# Designing a minibinder against a CIA30 family protein

The target is a CIA30 family protein from the PVC group of bacteria.

Target sequence: MRIYLVLALGMAAIGCATGKPLSSEESSPVRNRTLYQFTQKSGTLGWSIEDDVVMGGRSQGRLFINEAGNAVFSGRISLANDGGFSSVQADLPSIEVNNYQAVKLGLKGDGKRYQLRVDAQPDAYHSYACDFQTRGDWEVITIPFEDLQAIRHGDLLDLPNYPGQTLARLQILIGNTREETFQLEIDKIWLE

Its site spans strands bearing Glu50, Arg117 and Arg169, a helical stretch around Met55, and loops carrying Phe85, Asp123 and His153.

The starting binder has 63 residues: MEPPMTLEEARRYYRHIRDTGQFDVEHALEILERMRRSLPENDEEFREYYERFKETLEELLRR

All structures and binding effects here are computed, not measured, and could be mistaken. Each variant is compared with the parent, the best design so far.

## Y14F

True or false: Y14F would boost the binder's affinity.

Prediction: False; affinity goes down. In helix 1, binder Tyr14 only grazes the target's Ala124, Tyr125 and Arg152. Without its hydroxyl, the complex cannot be modelled reliably, which such faint contacts do not explain.

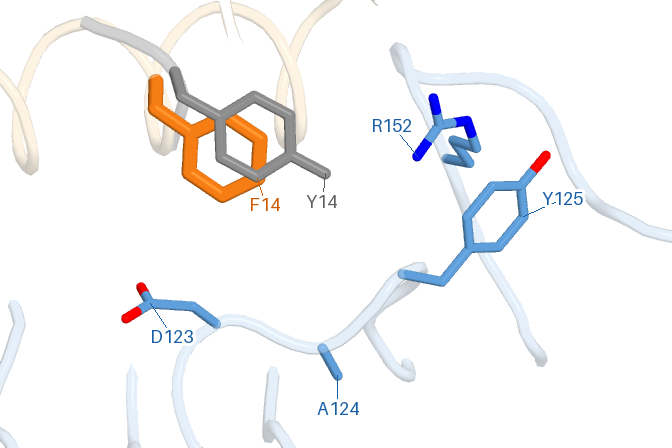
Y14F beside target Asp123, Ala124, Tyr125 and Arg152, with the old side chain gray, the new orange and target residues blue. Dashes in these pictures mark polar contacts in a single prediction; the discussion ignores those that don't recur across predictions.

## G21P

Assume G21P were introduced. Is binding predicted to drop?

Prediction: No, it rises. The binder's loop glycine hardly reaches target His153, whereas proline rests against it. Binder Gln22 also settles onto target Gly83, Gly84 and Phe85, perhaps because proline restricts the loop. G21P is carried forward.

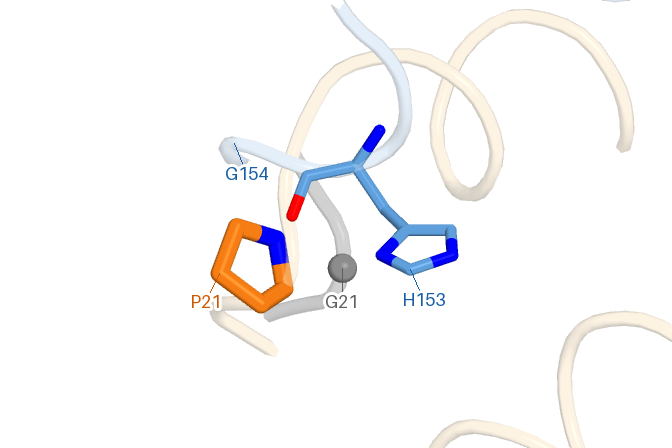
G21P with target His153 and Gly154.

## T20I

Is the interaction likely to be reinforced by T20I?

Prediction: No, it is likely undermined severely. Binder Thr20, in the same loop, lies against target Phe85. Isoleucine trades the hydroxyl for hydrocarbon, seemingly suitable beside a ring, yet yields no dependable pose to explain the loss.

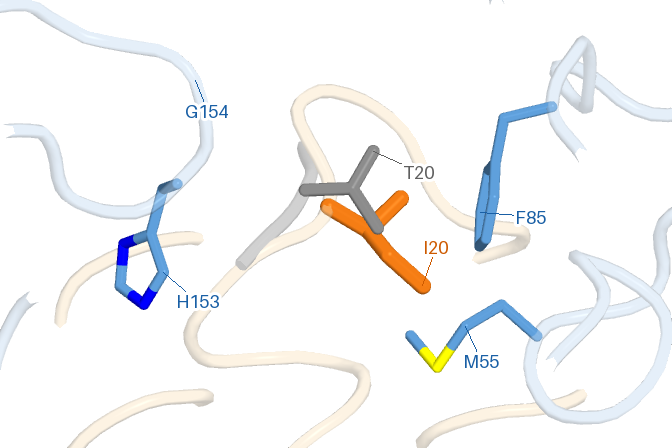
T20I with target Met55, Phe85, His153 and Gly154.

## T20Y

True or false: T20Y would raise affinity.

Prediction: False; affinity falls sharply. A large aromatic replaces the binder's threonine beside target Phe85. The placement is again uncertain, so the cause remains open.

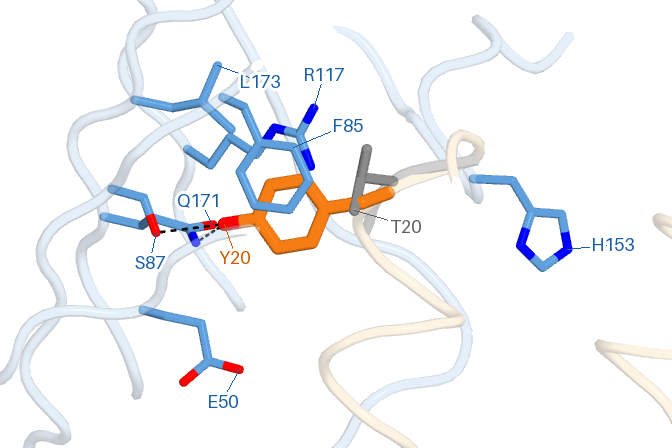
T20Y with target Phe85, Ser87, Gln171 and Leu173.

## R15K

Suppose we introduce R15K. Should binding weaken?

Prediction: Yes, it weakens. Binder Arg15, in helix 1, forms salt bridges with target Asp91 and Asp123 while sitting near target Arg169. The shorter lysine loses the bridges but stays near Arg169, probably leaving repulsion uncompensated.

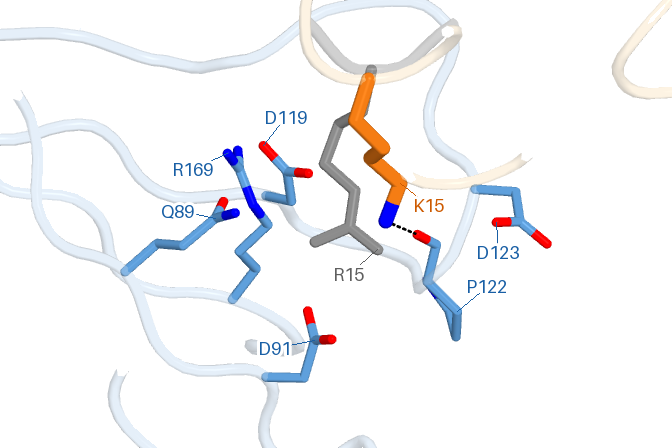
R15K with target Asp91, Asp123 and Arg169.

## D24N

Is D24N likely to strengthen the interaction?

Prediction: Yes, it is likely strengthened. This binder loop residue keeps its backbone hydrogen bond with target Met55 and adds a hydrogen bond to target Asp82. A neutral amide plausibly suits that acidic neighbour better than a carboxylate. D24N joins G21P in the parent.

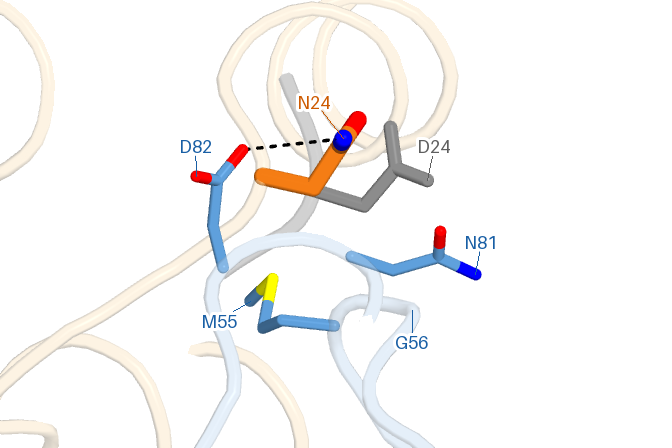
D24N with target Met55 and Asp82.

## T20R

True or false: T20R would improve affinity.

Prediction: False; affinity drops steeply. Like the binder's threonine, arginine touches target Phe85, and it adds packing with Leu173 and hydrogen bonds to Ser87 and Gln171. However, its charge approaches target Arg117, and binder Asn24 loses its bond to Asp82. These costs may outweigh the gains.

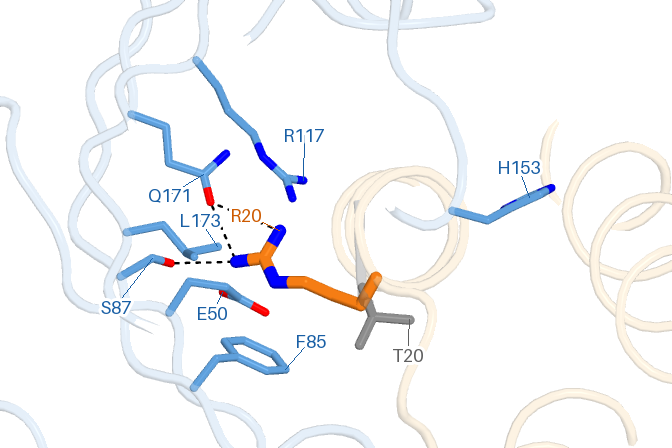
T20R with target Phe85, Ser87, Arg117, Gln171 and Leu173.

## H16F

Assume H16F were made. Is binding expected to drop?

Prediction: Yes, it drops. Binder His16, in helix 1, hydrogen-bonds to target Glu50 while nestling against Val54, Met55 and Phe85. Phenylalanine extends the packing to Asp51 and Asp52 but cannot make that bond. This acidic edge seems to prefer a polar ring.

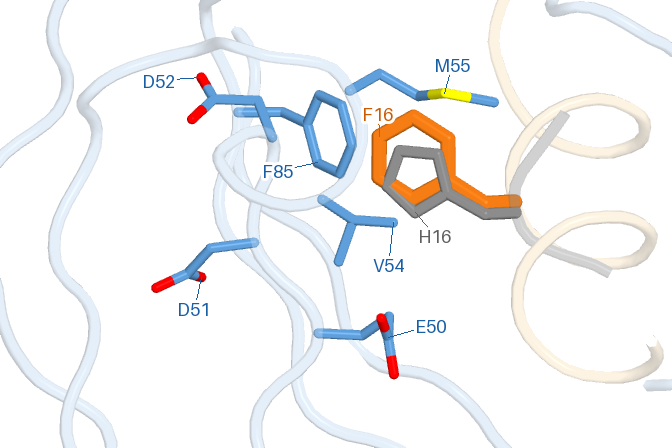
H16F with target Glu50, Asp51, Asp52, Val54, Met55 and Phe85.

## H16S/D19E

Is the interaction likely to be reinforced by H16S/D19E?

Prediction: No, it is likely much weakened. In binder helix 1, the small Ser16 loses histidine's contacts with target Glu50 and Phe85. Glu19 retains aspartate's salt bridge to target Arg169, but its longer side chain brings negative charge near Asp119. Either edit could be responsible.

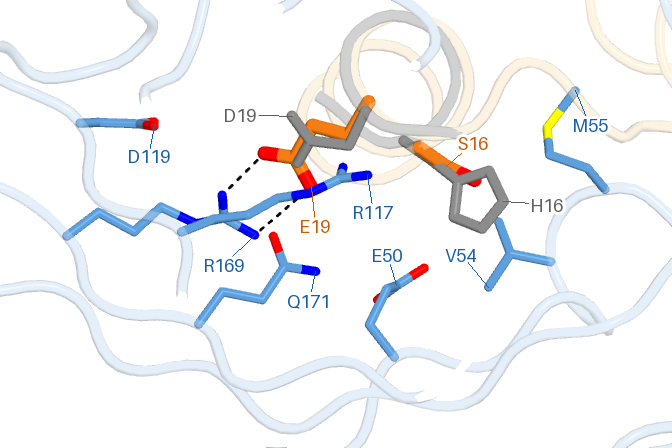
H16S/D19E with target Glu50, Val54, Met55, Asp119 and Arg169.

## Y14F/T20Y

True or false: Y14F/T20Y would boost affinity.

Prediction: True, affinity goes up. Binder Phe14 exchanges the tyrosine's hydrogen bond to the target's Ala124 backbone, present in this parent, for packing against Asp123. Binder Tyr20 reaches beyond target Phe85 to Glu50, Gln171 and Leu173, and hydrogen-bonds to Ser87 and Gln171. Its uncharged ring and polar tip appear to suit this mixed surface.

Each edit fared poorly alone, but in parents lacking D24N, so the gain may depend on the pairing, the background or both. The pair is carried forward.

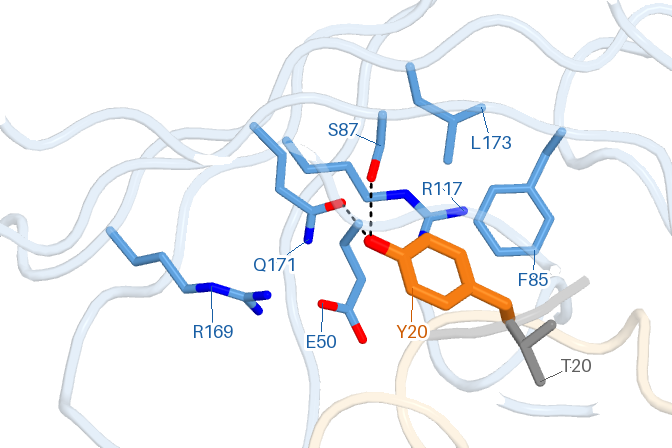
T20Y with target Glu50, Phe85, Ser87, Gln171 and Leu173.

## Y20D/T56D

Suppose Y20D/T56D were introduced. Would binding decline?

Prediction: Yes, greatly. Binder Asp20 keeps only the contact with target Phe85. In binder helix 3, Asp56 turns threonine's hydrogen bond with target Arg152 into a salt bridge and touches His153. Losing the tyrosine's reach may outweigh this, though neither edit is isolated.

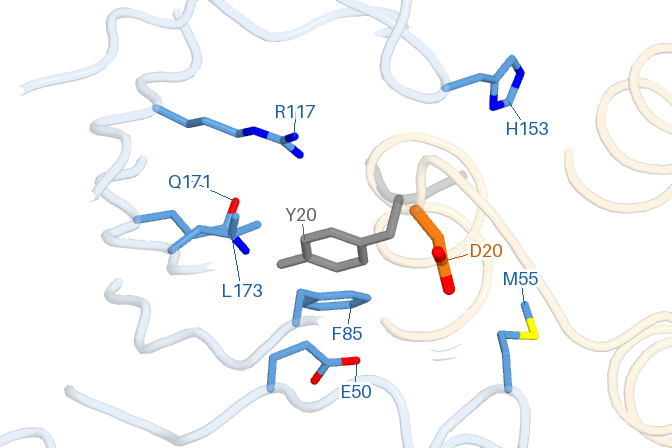
Y20D with target Glu50, Phe85, Gln171 and Leu173.

## H16E/Y20G/Q22L/H27R

Is H16E/Y20G/Q22L/H27R likely to tighten the interaction?

Prediction: No, it likely loosens considerably. Binder Glu16 loses the hydrogen bond to target Glu50 and sets acid beside acid. Gly20 gives up the tyrosine's packing and hydrogen bonds, and Leu22 leaves target Gly83 and Phe85. In binder helix 2, Arg27 keeps target Met55 but loses Val54 and Gly56. The blame cannot be divided.

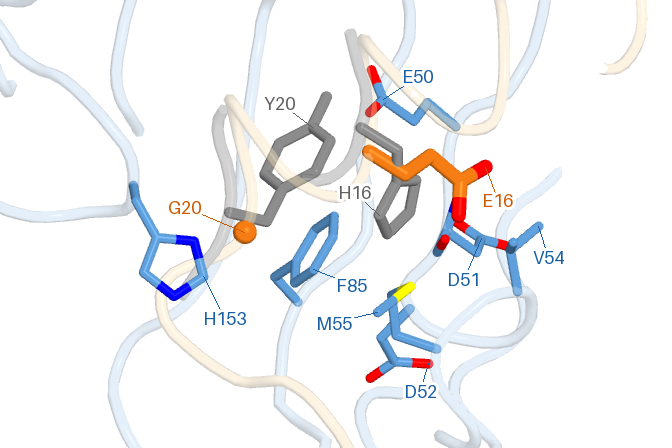
H16E and Y20G with target Glu50, Val54, Met55, Phe85 and His153.

## R15L/P21G/E55D/T56S

True or false: R15L/P21G/E55D/T56S would increase affinity.

Prediction: True, affinity increases. Binder Leu15 surrenders the salt bridge to target Asp91 but, unlike lysine, puts no charge near Arg169. Binder Arg11 takes over Asp91, though it now approaches Arg169 itself.

Restoring binder Gly21 replaces proline's packing with a backbone hydrogen bond to target His153. In binder helix 3, Ser56 keeps threonine's hydrogen bond to Arg152 and adds one to His153, while position 55 makes no lasting contact before or after. No single edit earns the credit, and all are carried forward.

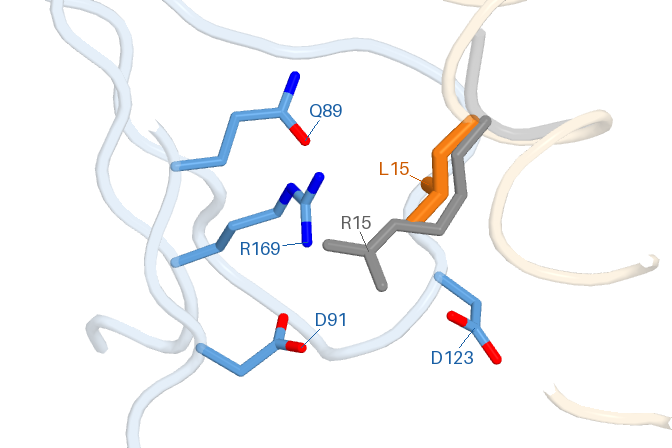
R15L with target Gln89, Asp91, Asp123 and Arg169.

## R18H/R63D

Assume R18H/R63D were introduced. Is binding predicted to drop?

Prediction: Yes, drastically. Binder Arg18, in helix 1, pairs with target Asp119, hydrogen-bonds to the Ala124 backbone and lies against Tyr125. The binder's terminal Arg63 pairs with target Asp155. Shortening one and reversing the other's charge plausibly breaks these salt bridges, but no trustworthy pose emerges to show it.

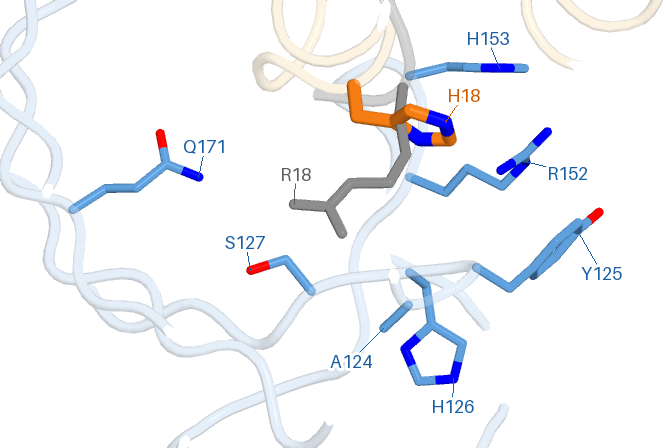
R18H laid onto the parent's pose, with target Ala124, Tyr125 and His153.

## H27R

Is the interaction likely to be reinforced by H27R?

Prediction: No, it likely stays about the same. Like histidine, binder Arg27 lies against target Met55 and Gly56. Its added hydrogen bond to the Val54 backbone brings no clear benefit, and the parent stands.

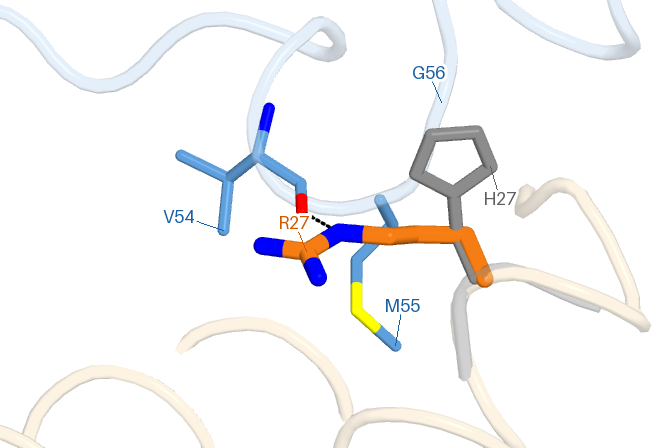
H27R with target Val54, Met55 and Gly56.

## The resulting design

The best design overall carries Y14F/R15L/T20Y/D24N/E55D/T56S, with position 21 back to glycine. It is predicted to bind far better than the start, through a confidently modelled interface.

Final sequence: MEPPMTLEEARRYFLHIRDYGQFNVEHALEILERMRRSLPENDEEFREYYERFKDSLEELLRR

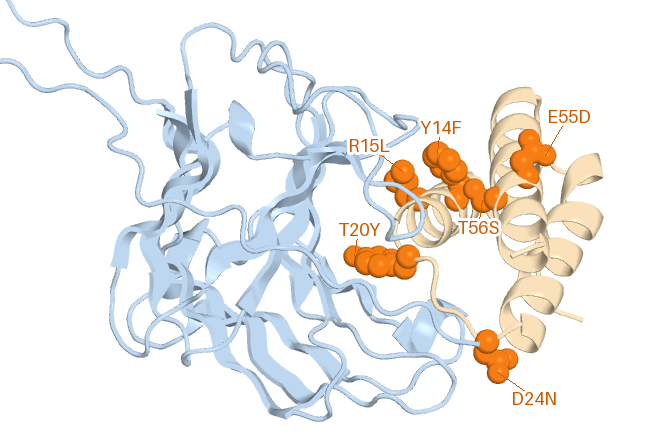
The final complex, target pale blue and binder pale orange, with side chains that differ from the start as orange spheres.

## What does this target want from a binder?

The predictions favor an interface carried by binder helix 1 and the following loop. Position 16 suits histidine, which both packs and hydrogen-bonds to target Glu50. Position 20 suits tyrosine, spanning target Phe85 and Leu173 and bonding to Ser87 and Gln171, though it helps only in the design that also has Phe14 and Asn24. Binder Asp19 meets target Arg117, and neutral Asn24 suits the neighbourhood of Asp82.

They also favor keeping binder arginines at 11, 12, 18 and 63 opposite target acids, and binder Ile17, Phe23 and Phe53 around target Met55. Near target His153, binder Gly21 and a small hydroxyl side chain at 56 fit well, while position 27 accepts histidine or arginine.

The predictions argue against lysine at binder position 15, isoleucine or arginine at 20, phenylalanine at 16, and combinations that strip the rings from 16 or 20. Extra contacts alone are a poor guide, especially when they bring like charges together or cost an existing hydrogen bond.